# Designing a nanobody against a PepSY domain-containing protein

The surface this nanobody covers is a helix and a neighbouring strand on a PepSY domain-containing protein from Laribacter. Charged side chains lie among hydrophobic ones, and the strand offers backbone groups for hydrogen bonding.

Target sequence: MSPAPYAVALLAFSSTPVLADPPATPCTQAPRSEWMSDEKLLTAVRQQGYKLKRFDMERNCAEVEGWNAQGARVELRLDPTSARVVSCKYK

Starting nanobody: QVQLQESGGGLVQAGGSLRLSCAASEHRFAFLTSGWFRQAPGKEREFVAAIEWLDGDTYYADSVKGRFTISRDNAKRTQYLQMSSLKPEDTAVYYCAATRTVLDEYPAEEFEYWGQGTQVTVSS

Predicted complex (target, then binder):
Amino acid sequence: MSPAPYAVALLAFSSTPVLADPPATPCTQAPRSEWMSDEKLLTAVRQQGYKLKRFDMERNCAEVEGWNAQGARVELRLDPTSARVVSCKYK
Amino acid sequence: QVQLQESGGGLVQAGGSLRLSCAASEHRFAFLTSGWFRQAPGKEREFVAAIEWLDGDTYYADSVKGRFTISRDNAKRTQYLQMSSLKPEDTAVYYCAATRTVLDEYPAEEFEYWGQGTQVTVSS
Repeated sequence: MSPAPYAVALLAFSSTPVLADPPATPCTQAPRSEWMSDEKLLTAVRQQGYKLKRFDMERNCAEVEGWNAQGARVELRLDPTSARVVSCKYK
Repeated sequence: QVQLQESGGGLVQAGGSLRLSCAASEHRFAFLTSGWFRQAPGKEREFVAAIEWLDGDTYYADSVKGRFTISRDNAKRTQYLQMSSLKPEDTAVYYCAATRTVLDEYPAEEFEYWGQGTQVTVSS
């Protein structure tokens, strides 16, 4: 029995302004004091099944290059407050 | 920007031991590969040792194998170089280095962050 109201259609926020080079959209607006430590971020990424090649932080995103569980090369952008994968790009 | 700082250098007699430490300016920063390089006067900087942080694998230049040990302390974000059986030819400025990339080879240009160096002098 799922009583939860499905009011998720409210994600139609005012679009961000269109920019020439779509700047890397920040993965979070939270201040760095609310971010997981890099070590915890890396652990969470590995627990999601990824193998790491490179790790960096850019524009309020954790950025990971590596391989998914199937061995495909990926580039991830993650929310550093939660380790949620915001985007995944296959190479 | 993250900066690295070495400590533990000094003067030691041949056959002696020293332990070098390298700490990052921010404890929340993770590196995936750390290493040590050294440079004697009039020589090019040369690779000494590296450690891959995720799996703990270590690598050494042939000239130091069996005498030097690189290690890490994940909680302190600190890496160490234990030097034993020191020889006068080990005299150099020792630099710690690190990068956020897993490496297969350890040329100096693959390392993104560098310390300022610490002098090690081995007297005969």

Residues are numbered sequentially along each chain, without an antibody scheme. The target helix carries D38, E39, L42 and R46, and loop residue L52 leads into the strand of K53, R54, F55, D56 and M57. The nanobody's CDR3 loop starts out paired with this strand, while CDR1 and CDR2 reach toward the helix.

Every structure here, and every gain, loss or tie, is estimated by computation rather than measured. Each mutant is built from and compared with the reference, the best design so far, which is initially the starting nanobody.

## F29T + A30V + R100K

What happens with threonine and valine in CDR1 and lysine replacing arginine in CDR3?

Prediction: The mutant ranks better and becomes the reference. Binder V30 lacks alanine's backbone hydrogen bond to target D38, but its larger side chain reaches F55. Binder K100 keeps the backbone bond to target F55 and the salt bridge to D56, while giving up the bridge to D38. T29 makes no lasting contact. Added hydrophobic packing may help, though no edit can be credited alone.

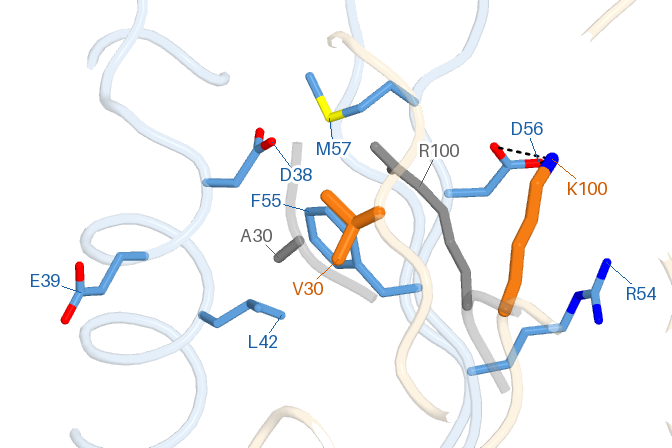
R100K and A30V near target D38, F55 and D56, with old side chains gray, new ones orange and target residues blue. Throughout, dashed lines are the polar contacts of just the one model drawn; only those that persist from model to model count as bonds in the text.

## R28K + K100R + V102I

How do two swaps between positive residues and a slightly longer hydrophobic side chain fare?

Prediction: They rank worse. Binder R100 repeats lysine's contacts, and K28 only grazes the target. I102 preserves the backbone bonds to target K53 but packs against L52 instead. These small differences do not clearly explain the decline.

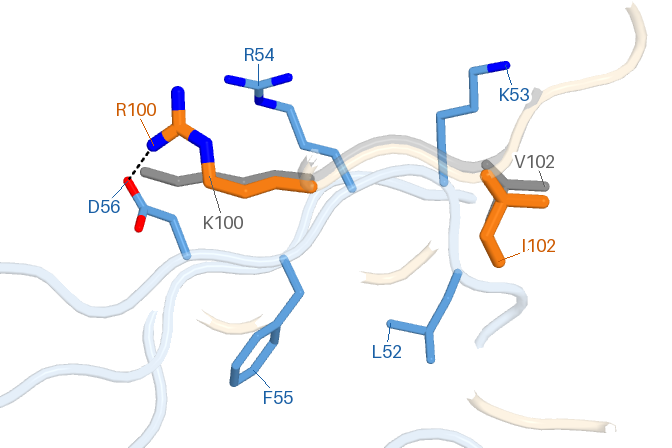
K100R and V102I beside target L52, K53 and D56.

## L54I + K100F + E112L

What if two charged CDR3 residues turn hydrophobic while a CDR2 leucine becomes isoleucine?

Prediction: This ranks far worse, and the nanobody cannot be placed reliably. In the reference, binder K100 and E112 form salt bridges with target D56 and R54, respectively. Neither replacement can do so, which plausibly leaves the charged strand poorly matched.

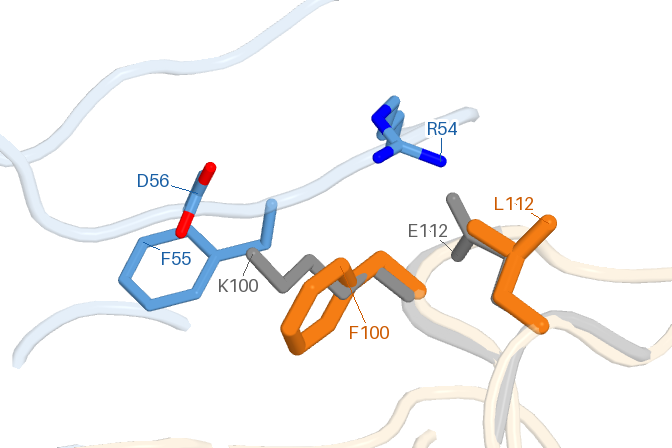
K100F and E112L laid onto the reference pose, near target R54, F55 and D56.

## L32F + L54K + E112R

Where do an aromatic ring and two new positive charges leave the design?

Prediction: Far worse in rank, with no dependable binding pose. Binder L54 normally rests against target L42 and R46, and E112 pairs with target R54. Both new charges would face arginines, so repulsion is a reasonable suspect.

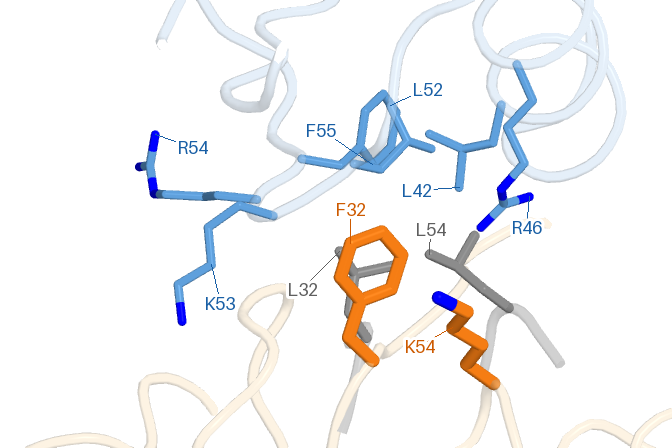
L32F and L54K with target L42, R46 and F55.

## L32F + D55Y + V102W

What comes of placing a new aromatic residue in each CDR?

Prediction: The mutant ranks far worse, and its position on the target is uncertain. Tyrosine cannot reproduce the salt bridge from binder D55 to target R46. The other rings may crowd the strand, where binder L32 meets target R54 and F55, and V102 meets target K53.

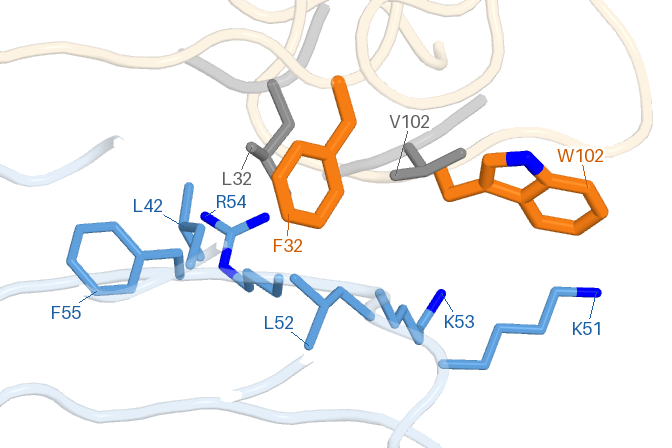
L32F and V102W near target L42, K53 and F55.

## R28L + L54G + T99I

How does the design respond to two new hydrophobic side chains and a glycine in CDR2?

Prediction: It ranks far worse. Glycine removes binder L54's packing against target L42 and R46, while L28 and I99 offer almost no contact. Binder V30 and W53 pick up contacts nearby, apparently without compensating.

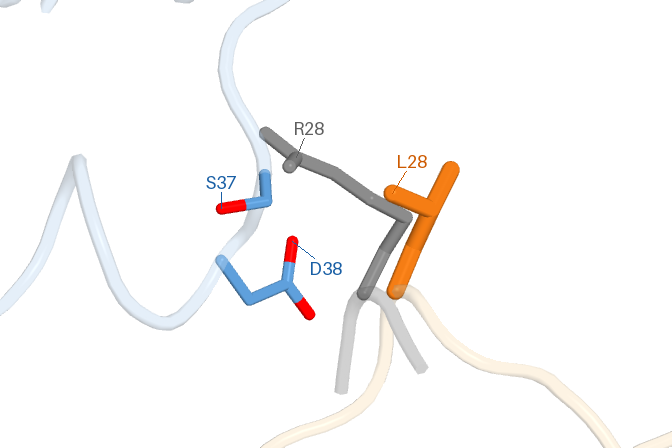
R28L near target S37 and D38, with the old binder laid onto the new pose.

## R28K + L54Y + K100Y

What do tyrosines in CDR2 and CDR3 do alongside a lysine in CDR1?

Prediction: Together they rank far worse. Binder Y100 retains the backbone bond to target F55 but loses the salt bridge to D56. Binder Y54 hydrogen-bonds to target R46, which loses its bridge to binder D55, and K28 stays peripheral. The two missing charge pairs may outweigh the new bond.

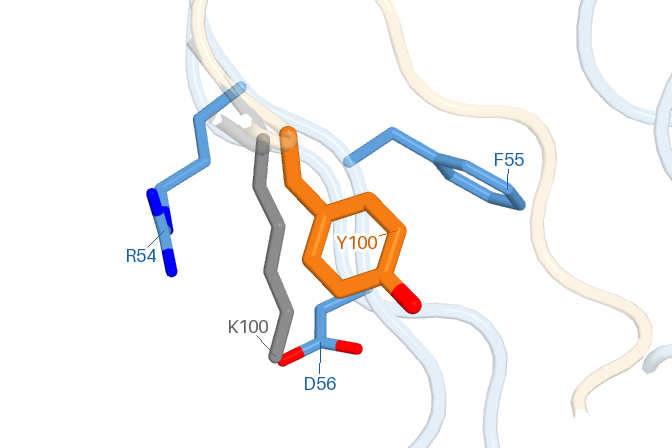
K100Y beside target R54, F55 and D56.

## L32A + L54F + T101V

What if one leucine shrinks, another turns aromatic and a threonine trades its hydroxyl for a methyl?

Prediction: The result ranks far worse. Binder A32 loses leucine's packing against target L42, R54 and F55, and V101 cannot form threonine's hydrogen bond to R54. Binder F54 does find hydrophobic contacts, but K100's backbone bond and D55's salt bridge disappear, suggesting a wider disturbance.

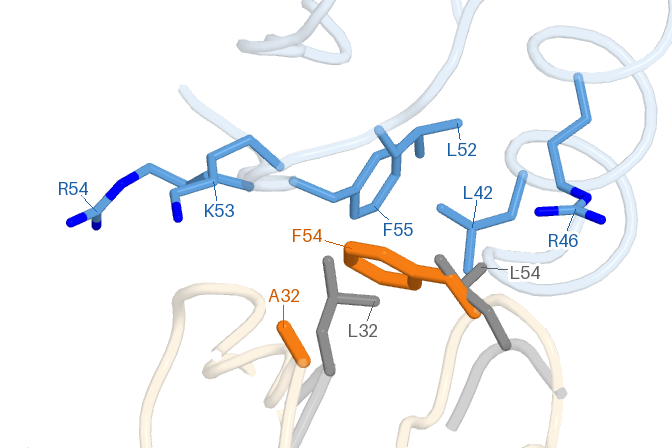
L54F and L32A among target L42, L52, R54 and F55.

## H27Y + K100R + T101I

How does a CDR1 tyrosine combine with arginine and isoleucine in CDR3?

Prediction: The combination ranks far worse and yields no trustworthy pose. Binder H27 has no regular contact to lose, and R100 has fitted the strand before. Suspicion therefore falls on I101, which lacks the hydroxyl that bonds to target R54, although that edit is not tested alone.

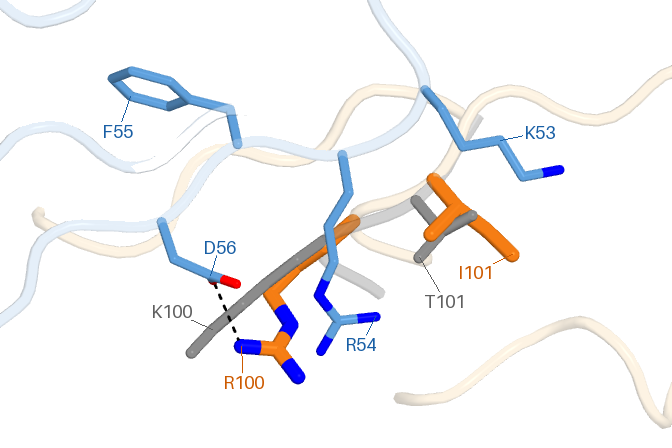
K100R and T101I along target K53 to D56.

## W53Y + D55E + E112D

What changes when an aromatic residue and two acids each become a close chemical relative?

Prediction: The rank is about level, so the reference stays. Binder Y53 still lies against target L42, and E55 maintains the salt bridge to R46. The shorter D112 hardly reaches target R54, which hints that this bridge is dispensable here.

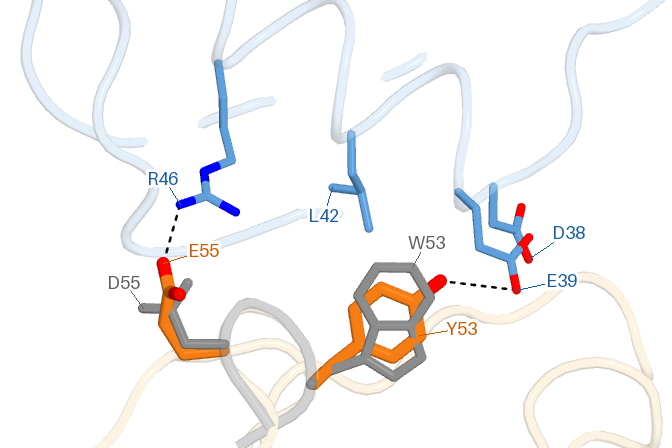
W53Y and D55E beside target E39, L42 and R46.

## W53N + K100Y + T101Q

What is the effect of two amide side chains and a CDR3 tyrosine?

Prediction: The mutant ranks far worse. Binder N53 gives up tryptophan's packing against target E39 and L42. Y100 loses the bridge to target D56, and Q101 touches R54 without a hydrogen bond. New contacts from binder T29 seem unable to offset losses on both helix and strand.

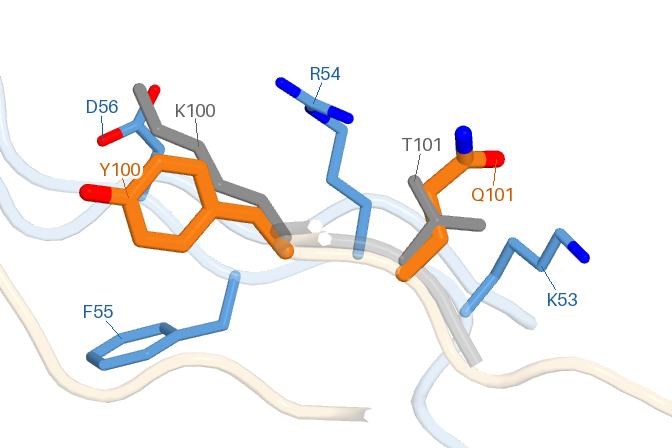
K100Y and T101Q with target K53, R54 and D56.

## L32E + K100T + E112A

What if CDR1 gains a negative charge while two CDR3 residues lose their charges?

Prediction: This ranks far worse, with no settled placement. Binder E32 would bring a carboxylate close to hydrophobic target L42 and F55, which is probably costly. T100 and A112 cannot form the salt bridges to target D56 and R54.

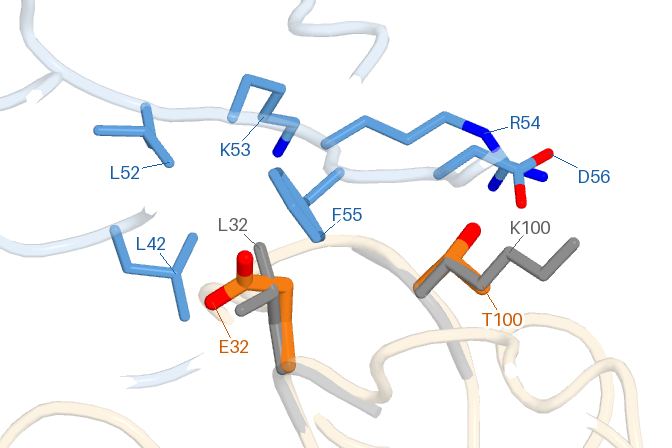
K100T and L32E laid onto the reference pose, near target L42, F55 and D56.

## R28T + S34N + W53Y

How do threonine and asparagine in CDR1 fare with a smaller aromatic ring in CDR2?

Prediction: They rank better, and all three enter the reference. Binder T28 removes a positive charge near target R32, Y53 keeps contact with target L42, and N34 has no consistent partner. Elsewhere, binder T29 now hydrogen-bonds to target D56 and packs against M57, while V30's backbone bonds to target D38.

Relieved repulsion may let CDR1 settle closer. However, R28L also removes that charge and appears in a far worse mutant, so any benefit depends on the accompanying edits.

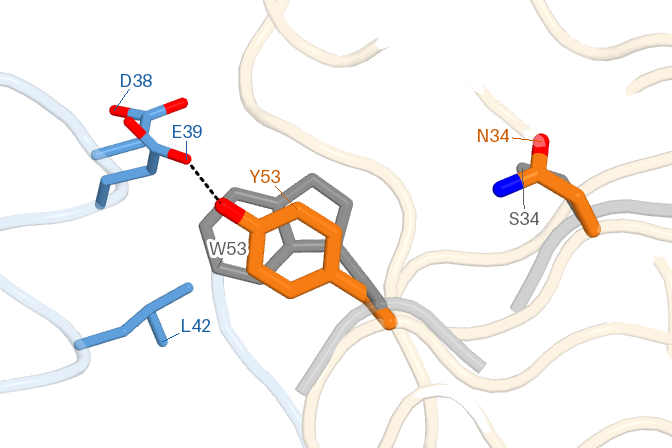
W53Y and S34N with target D38, E39 and L42.

## V30Y + L54Y + T101Y

What happens when a contact residue in each CDR becomes tyrosine?

Prediction: The mutant ranks worse than the new reference. Binder Y30 trades target F55 for L42, Y54 bonds to the backbone of target L52, and Y101 keeps a hydrogen bond to target R54. Yet binder T29 loses its hydrogen bond and its contact with target M57, and E112 loses its salt bridge. The rings may fit at their neighbours' expense.

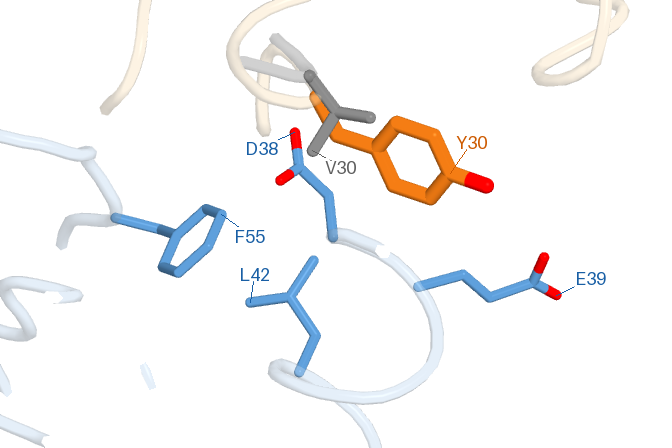
V30Y among target D38, L42 and F55.

## D55Y + K100D + T101E

What follows from removing an acid from CDR2 and adding two to CDR3?

Prediction: The design ranks far worse and has no reliable pose. Binder D100 would face target D56, turning attraction into likely repulsion, with E101 adding more negative charge next door. Binder Y55 also forfeits the bridge to target R46.

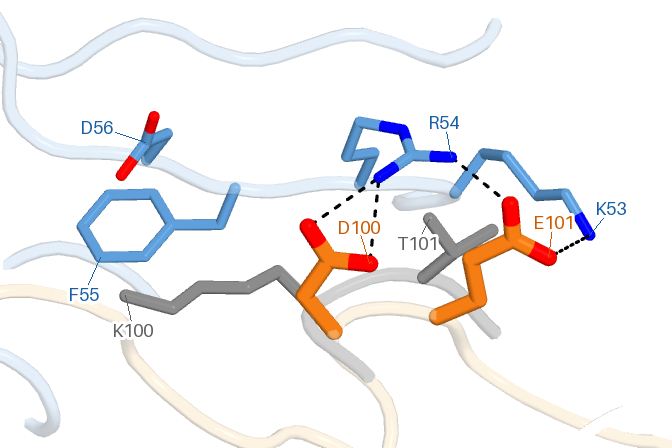
K100D and T101E beside target K53, R54 and D56.

## V30Y + T99Y + K100D

How does aspartate at binder position 100 fare with tyrosines at 30 and 99?

Prediction: It ranks far worse, leaving the binding geometry unresolved. Repulsion from target D56 is again plausible. Binder Y30 may also disturb valine's fit against target F55, whereas T99 has little contact to lose.

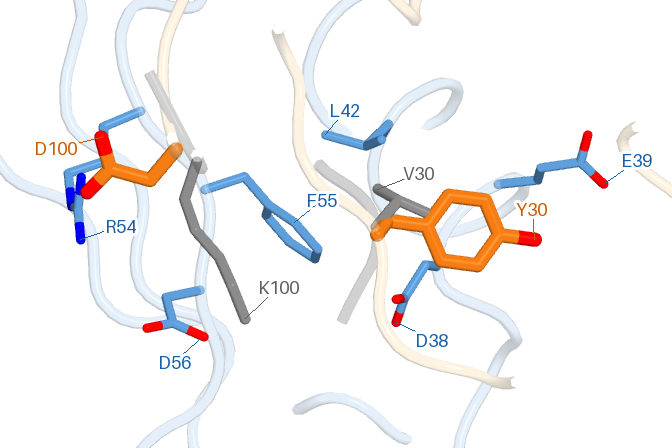
V30Y and K100D laid onto the reference pose, near target D38, F55 and D56.

## T28V + L54A + T99M

What if two threonines become hydrophobic and the CDR2 leucine is trimmed to alanine?

Prediction: This mutant ranks worse. Binder A54 contacts target R46, whereas the reference's leucine leans on L52. V28 and M99 scarcely engage the target. Binder V30 and L32 gain packing, but T29 loses its bond to target D56 and V102 its packing against target K53, perhaps reflecting a looser fit along the strand.

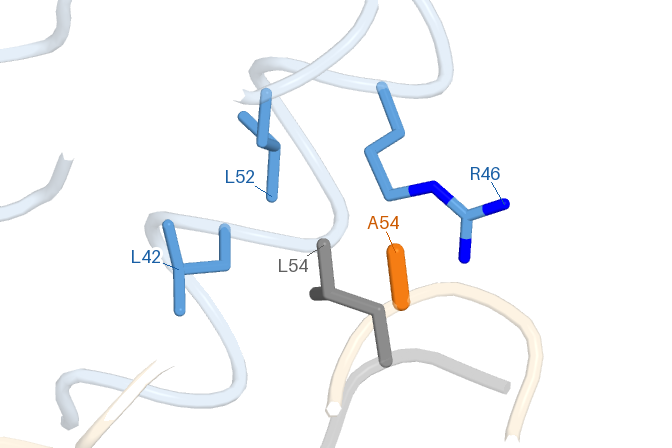
L54A near target L42, R46 and L52.

## The resulting design

The best design carries R28T + F29T + A30V + S34N + W53Y + R100K. It ranks far better than the start, and its interface is predicted with confidence.

Final sequence: QVQLQESGGGLVQAGGSLRLSCAASEHTTVFLTNGWFRQAPGKEREFVAAIEYLDGDTYYADSVKGRFTISRDNAKRTQYLQMSSLKPEDTAVYYCAATKTVLDEYPAEEFEYWGQGTQVTVSS

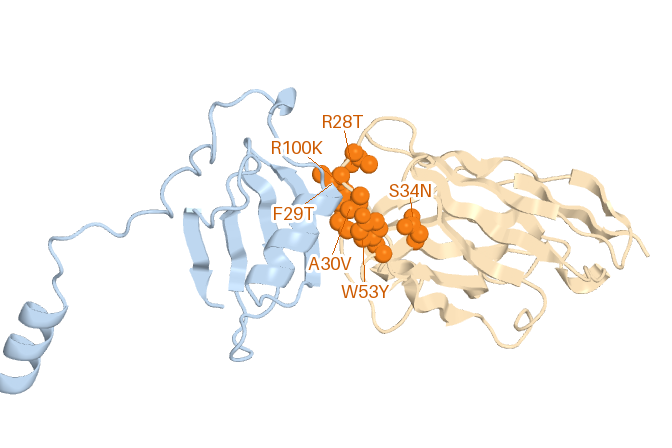
The final complex, with the target pale blue, the binder pale orange and side chains that differ from the start as orange spheres.

## What this target wants from a binder

Because edits always come in groups, preferences at single positions are inferences. The predictions favor a CDR3 whose backbone pairs with target F55 and K53 through binder positions 100 and 102. They favor a positive side chain at 100, preferably lysine, for target D56, a small hydroxyl-bearing threonine at 101 for target R54, and a compact valine at 102. Binder position 112 does well with an acid of either length.

In CDR1, the favored pattern is a neutral T28, a T29 that hydrogen-bonds to target D56, and modest hydrophobic side chains, V30 and L32, against target F55. In CDR2, it is an aromatic residue at 53 against target L42, leucine at 54 against target L52, and an acid at 55 for target R46.

The predictions disfavor neutral or negative residues at binder position 100, new positive charges facing the target's arginines, and shrinking either contact leucine. They also argue against adding bulky rings across the interface, where new contacts often coincide with the loss of established hydrogen bonds and salt bridges.